# A nanobody against a bacterial peroxiredoxin

Target, a bacterial thioredoxin-dependent peroxiredoxin: MLKPGDPAPDFELPNADFEVTRLADFTGEKNLVLYFYPKDDTPGCTIEALEFSDLLDEFEKLDTDIVGVSRDNCLSHGNFRDKHGLTIRLVSDIDGTLCEDYFVWREKEAHGEKRMGILRSTFIIDKAGKIAHAIYDVKPK

Starting nanobody: QVQLVESGGGLVQPGRSLRLSCAASGYQFTILLMAWYRQAPGKQRELVASILLVEWISYADSVKGRFTISRDNGKNTVYLQMNSLKPEDTAVYYCNVNRTTYWGQGTQVTVSS

Predicted complex (target, then binder):
Amino acid sequence: MLKPGDPAPDFELPNADFEVTRLADFTGEKNLVLYFYPKDDTPGCTIEALEFSDLLDEFEKLDTDIVGVSRDNCLSHGNFRDKHGLTIRLVSDIDGTLCEDYFVWREKEAHGEKRMGILRSTFIIDKAGKIAHAIYDVKPK
Amino acid sequence: QVQLVESGGGLVQPGRSLRLSCAASGYQFTILLMAWYRQAPGKQRELVASILLVEWISYADSVKGRFTISRDNGKNTVYLQMNSLKPEDTAVYYCNVNRTTYWGQGTQVTVSS
Repeated sequence: MLKPGDPAPDFELPNADFEVTRLADFTGEKNLVLYFYPKDDTPGCTIEALEFSDLLDEFEKLDTDIVGVSRDNCLSHGNFRDKHGLTIRLVSDIDGTLCEDYFVWREKEAHGEKRMGILRSTFIIDKAGKIAHAIYDVKPK
Repeated sequence: QVQLVESGGGLVQPGRSLRLSCAASGYQFTILLMAWYRQAPGKQRELVASILLVEWISYADSVKGRFTISRDNGKNTVYLQMNSLKPEDTAVYYCNVNRTTYWGQGTQVTVSS
């Protein structure tokens, strides 16, 4: 589990515009809210993305950007963004490496069956590239 | 539908302290921003303090050094510790989450001899 003071695990992933987003894009310049959600265009994930989008101006006042992560591909992210008017950046962790590095790829139970999935979590990464806060198991429902 | 319940207000003498609490319930998504506002009779509601996520805190100039905002994410509760209270702090205090349009009943704080 990541904790305050840990170096943030690095990433270099494509976003909804098929461009690469890197942790290095933020380090030295901005704080980063990196949040993990299970799947594009589901009710809870949509509400969460809209909340971040609606408050983006508050984060920008603090030199802070927001990036959402799921295992959906870039086309799915683009459709999700455009359908709901999201203003935050979304990146695709297709192979799940970033999810595993942040310890959010977890066993979950649905319909009496156990399977792996993303544990909804939010991380604050400071300008030095260190974890300032790790908020695991965010429960909007 | 979010519900906000403020508590902890009362009548106190100048220089004393009060601690306000606000419990948010019915919330089905992440509470990113929690804030306290106040409204005195005949005045507009004004921002007193805010906390974004867990660490980004802001205060109105009139309360800096006297008031402290904090939150308990496990209980979806925001607090306002009000020290060195002055008559000009007299108002109904409201909490708010994520700049929603939903408001609670508020809690009255009255500072007078």

The site combined a helical stretch of the target, from Gly44 to Leu62, with strand residues such as Val33, Ile124 and His133 and the chain's tail, Val138 to Lys141. At the start, the binder's CDR1 loop lay against the helix and tail, CDR2 spanned helix and strands, and CDR3 reached the helix. Numbering runs sequentially along each chain and follows no antibody scheme.

Nothing was measured in a laboratory: every structure and every effect described here was computed. Each design was compared with the reference, the best design up to that point, beginning with the starting nanobody.

## The CDR loops along the helix, strands and tail

The first design put leucine in place of the binder's Phe29 and histidine in place of Leu52, and its predicted affinity was far lower. Phe29 had rested against the target's Ile47, Glu51 and Pro140, and Leu52 against its Glu58 and Phe59. The mutant could not be placed reliably on the target, so neither mutation could be singled out, and the reference was kept.

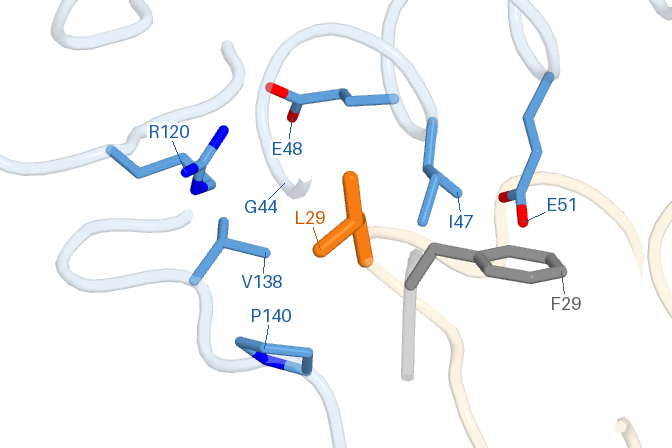
Leucine (orange) in place of the binder's Phe29 (gray), with target residues in blue, including Ile47, Glu51 and Pro140. Dashes in these pictures mark polar contacts in a single prediction; the text follows the consensus of the predictions, so the two can differ.

Isoleucine in place of Glu55, in CDR2, was predicted to be beneficial. The glutamate had touched only the target's His133. Isoleucine kept that contact and added Ile124, while the binder's Leu53 gained the target's Thr122. A hydrocarbon side chain probably suited this largely nonpolar strand surface better than a charge, which is costly to shield from water. This design became the reference.

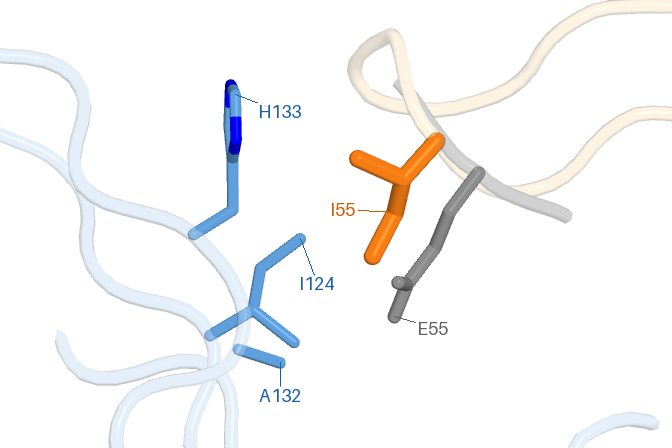
Isoleucine in place of the binder's Glu55, with target Ile124, Ala132 and His133.

With phenylalanine in place of Thr30 in CDR1 and lysine in place of Arg99 in CDR3, the modelled interaction got stronger. Thr30 had met only the target's Val138, whereas the ring also reached Ile47, Glu48, Arg120, Lys139 and Pro140, bridging helix and tail. Lys99 retained arginine's contact with target Leu55 and its salt bridge to Glu58, but lost the links to Asp54 and Asp57. The binder's Phe29 gained a backbone hydrogen bond to target Lys141, and its Leu53 lost Thr122. The ring's broad contact was a plausible cause, though the mutations were not separated. Both were carried forward.

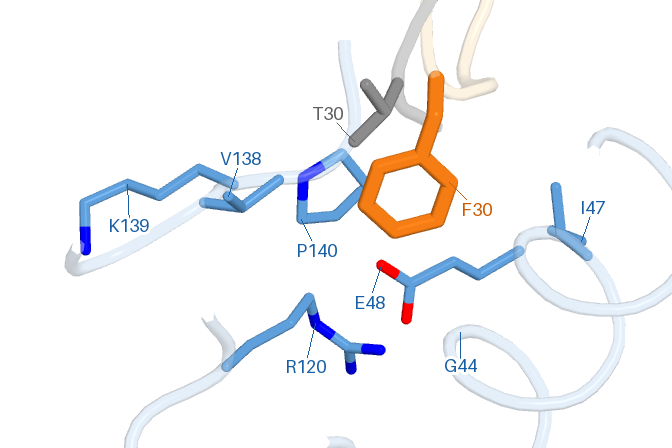
Phenylalanine in place of the binder's Thr30, with target Ile47, Glu48, Arg120 and Val138 to Pro140.

Glycine in place of the binder's Phe29 came out ahead in the prediction and was adopted. By then, Phe29's only steady contact was its backbone hydrogen bond to the target's Lys141, which glycine preserved. The binder's Tyr27 also gained a hydrogen bond to target Glu51. With a ring now at position 30, removing its bulky neighbour may have let CDR1 settle more comfortably.

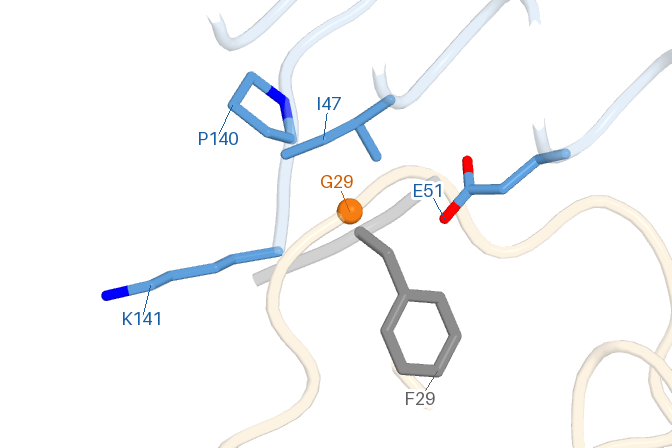
Glycine in place of the binder's Phe29, with target Ile47, Glu51, Pro140 and Lys141.

## Position 30 and the margins of the site

Tyrosine in place of the binder's Phe30, together with leucine in place of Ile55, was disfavored by the calculation. Tyrosine kept most of the ring's contacts, traded the target's Gly44 for Ile47 and added a hydrogen bond to Arg120. The binder's new leucine held target Ile124 but lost His133. Either that loss or the cost of burying a hydroxyl could have been responsible. Neither mutation was kept.

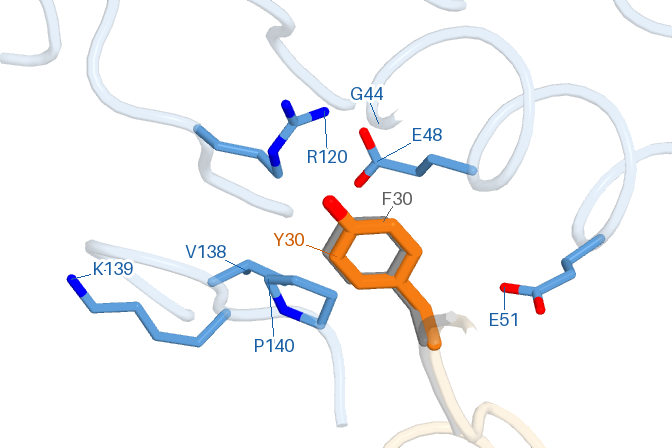
Tyrosine in place of the binder's Phe30, with target Glu48, Glu51, Arg120 and Val138 to Pro140.

Threonine in place of Ile57, in CDR2, was predicted to be neutral. Neither side chain touched the target consistently, which probably explained the tolerance, although the binder's Val54 lost contact with target His133. Ile57 stayed.

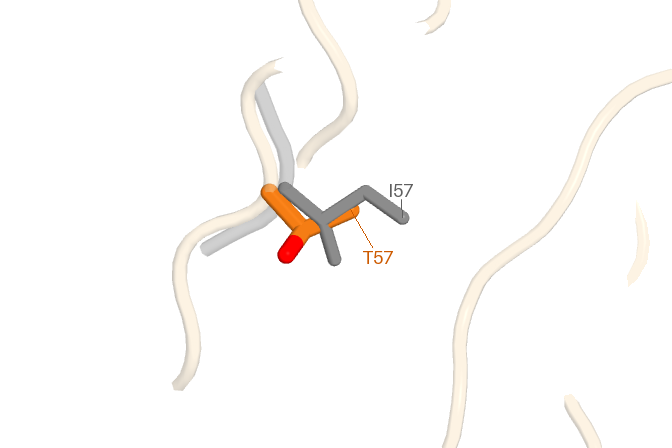
Threonine in place of the binder's Ile57, with no target residue close enough to draw.

A design with tyrosine in place of the binder's Phe30 and isoleucine in place of Leu52 came out behind in the prediction. Tyrosine again hydrogen-bonded to the target's Arg120, but lost Gly44 and Glu51, including the backbone hydrogen bond to the latter. Ile52 kept target Phe59 and added Leu62, while the binder's Leu33 shifted from target Leu55 to Glu58. CDR1 may have sat less well on the helix, and the pair was dropped.

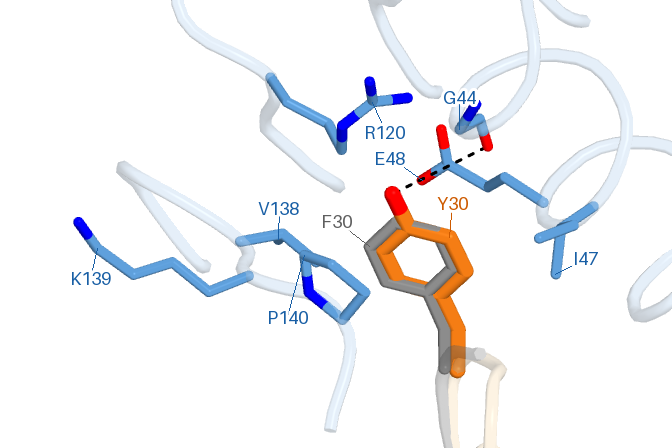
Tyrosine in place of the binder's Phe30, with target Ile47, Glu48, Arg120 and Val138 to Pro140.

Aspartate in place of Thr101, in CDR3, left predicted affinity about the same. The position made no lasting contact before or after, so the new charge had no evident partner. A backbone hydrogen bond appeared between the binder's Gly74 and the target's Lys141, but the reference stood.

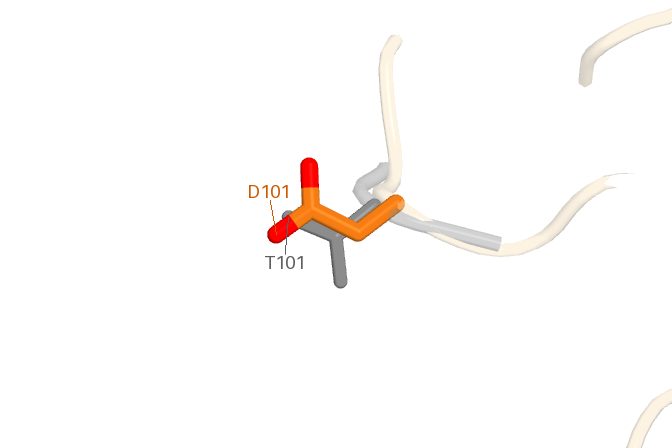
Aspartate in place of the binder's Thr101, with no target residue near enough to show.

The calculation had no clear preference for tryptophan in place of Val54, in CDR2. Valine had touched the target's His133, and the larger ring lay against Ile135 instead. One contact seemed simply to have replaced another, and valine was retained.

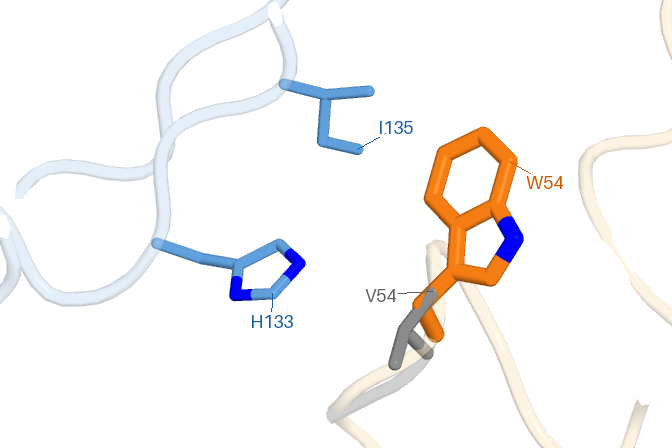
Tryptophan in place of the binder's Val54, with target His133 and Ile135.

Tyrosine in place of Phe30 with asparagine in place of Leu32, both in CDR1, was predicted to be deleterious. Leu32 had nestled against the target's Glu51, Phe52 and Leu55, which the polar asparagine only grazed, and the binder's Asn98 also lost target Leu55. Tyrosine once more bonded to target Arg120. The loss of hydrophobic packing was a likely contributor, and the design was set aside. Every design carrying Tyr30 had fallen behind, which cast suspicion on it, but it was never tested alone.

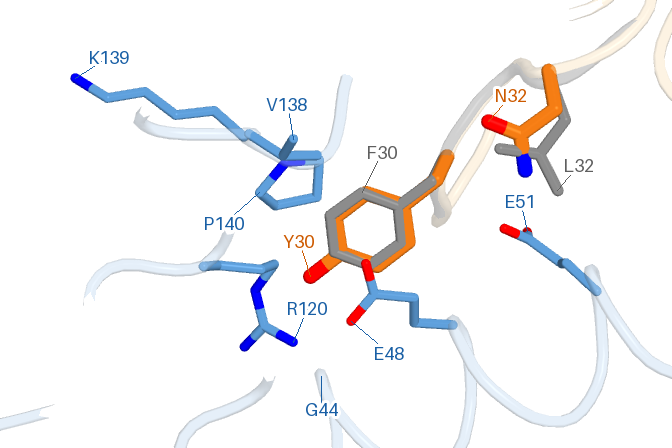
Tyrosine in place of the binder's Phe30 and asparagine in place of Leu32, with target Glu48, Glu51, Arg120 and Val138 to Pro140.

## The surface around target Phe59, and the adjoining helix

Leucine in place of Trp56, in CDR2, was favored by the calculation. Tryptophan had spread across the target's Asn31, Val33, Phe59, Leu62, Thr64 and Ile124, whereas leucine touched only Phe59 and Ile124. Its neighbours gained, however: the binder's Leu53 recovered target Thr122, and its Ile55 reached target Ala132. The smaller side chain may have let the whole loop sit closer to the strands. This design became the reference.

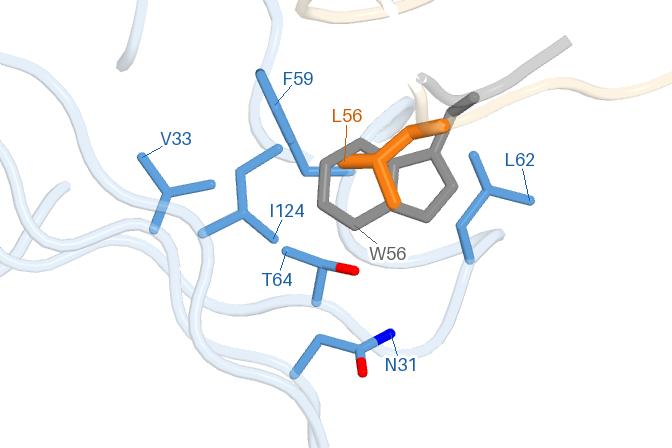
Leucine in place of the binder's Trp56, with target Asn31, Val33, Phe59, Leu62, Thr64 and Ile124.

With serine in place of the binder's Leu56, the modelled interaction got much weaker. Serine lost the target's Phe59 and Ile124 and only brushed Leu62, and the neighbours' new contacts with target Thr122 and Ala132 disappeared. A small polar group apparently could not fill this hydrophobic spot, so leucine stayed.

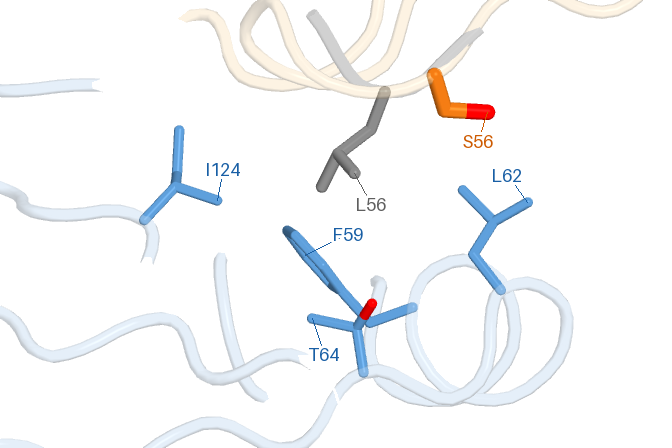
Serine in place of the binder's Leu56, with target Phe59, Leu62, Thr64 and Ile124.

Asparagine in place of Lys99, in CDR3, came out roughly level in the prediction. It kept contact with the target's Leu55 and gave up the salt bridge to Glu58, but also removed a positive charge from beside Lys61. These effects may have cancelled, or the salt bridge may have contributed little. Lysine was kept.

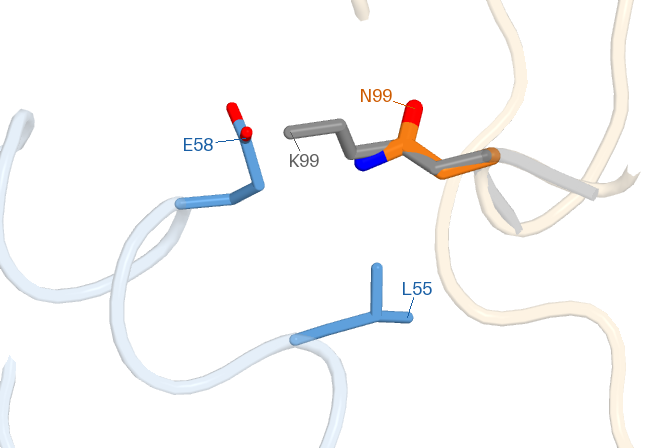
Asparagine in place of the binder's Lys99, with target Leu55 and Glu58.

Phenylalanine in place of the binder's Val54 was also predicted to be neutral. It kept the target's His133 and added Ile135, while the binder's Ile31 gained target Lys141. As with tryptophan, a ring fitted here without evident benefit, and the reference was unchanged.

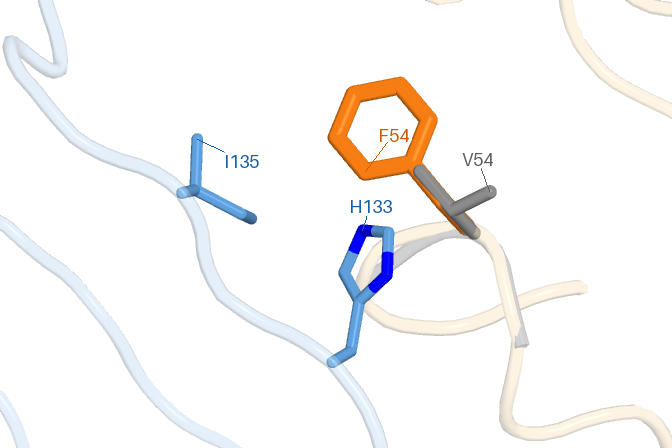
Phenylalanine in place of the binder's Val54, with target His133 and Ile135.

Predicted affinity hardly moved with isoleucine in place of Leu53, in CDR2. Isoleucine held the target's Phe59 and Ile124 while losing Val33 and Thr122, which suggested that the retained pair mattered more. Leu53 remained.

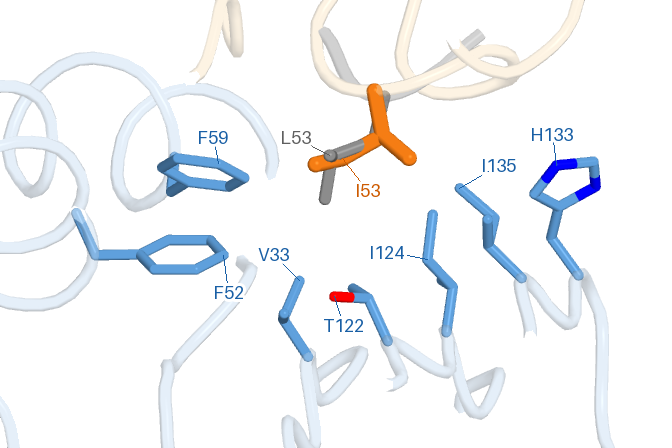
Isoleucine in place of the binder's Leu53, with target residues including Val33, Phe59, Thr122 and Ile124.

Isoleucine in place of the binder's Leu56 was predicted to be strongly deleterious and was not kept. It still touched the target's Ile124 but exchanged Phe59 for Leu62. Isoleucine matches leucine in size but branches closer to the backbone, so shape probably mattered as well as hydrophobicity. Tryptophan and leucine had both reached Phe59, whereas serine and isoleucine both missed it.

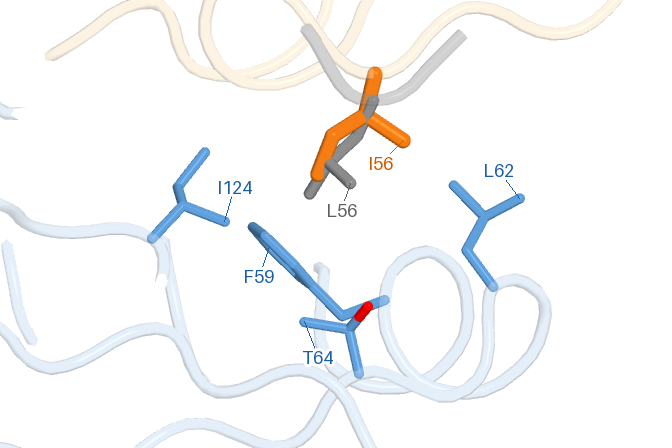
Isoleucine in place of the binder's Leu56, with target Phe59, Leu62, Thr64 and Ile124.

Methionine in place of Asn98, in CDR3, lowered predicted affinity. It kept the target's Leu55 and added Glu51, but the binder's Gly29 lost its backbone hydrogen bond to target Lys141, and Phe30 lost target Ile47 and Glu48. The longer side chain may have nudged CDR1 out of position, and asparagine was retained.

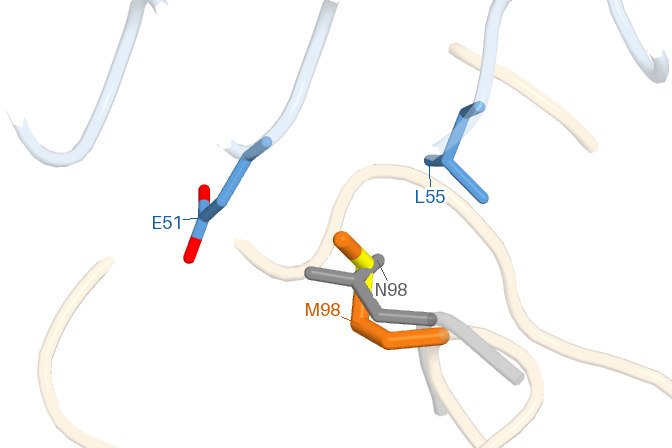
Methionine in place of the binder's Asn98, with target Glu51 and Leu55.

## The interface as a whole

The best design was the one that introduced Leu56, and it carried Gly29, Phe30, Ile55, Leu56 and Lys99. It came out far ahead of the starting nanobody in the prediction, with a confidently modelled interface.

Final nanobody: QVQLVESGGGLVQPGRSLRLSCAASGYQGFILLMAWYRQAPGKQRELVASILLVILISYADSVKGRFTISRDNGKNTVYLQMNSLKPEDTAVYYCNVNKTTYWGQGTQVTVSS

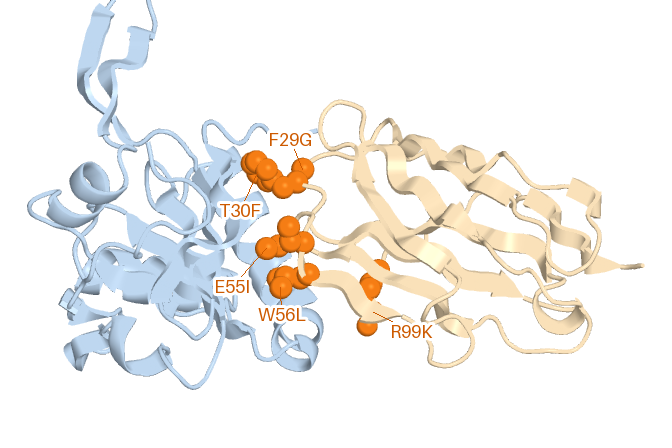
The final complex, with the target pale blue, the binder pale orange and the side chains that differ from the start as orange spheres.

The predictions favored two main areas of contact. In CDR1, Phe30 bridged the target's helix and tail beside a glycine at 29, whose backbone bonded to target Lys141. The binder's Tyr27 and the backbone of Phe30 bonded to target Glu51, and its Leu32 covered target Phe52 and Leu55. In CDR2, aliphatic side chains at 52, 53, 55 and 56 covered the surface around target Phe59 and Ile124, with isoleucine preferred to glutamate at 55 and leucine the best of those tried at 56.

Binder positions 54, 57, 99 and 101 tolerated the mutations tried singly, without predicted gain. The calculations argued most strongly against serine or isoleucine at 56, and also against methionine at 98. Tyrosine at 30, asparagine at 32 and histidine at 52 were suspect, though only tested alongside other mutations. Overall, the predictions favored nonpolar side chains shaped to fit without displacing their neighbours over added bulk alone.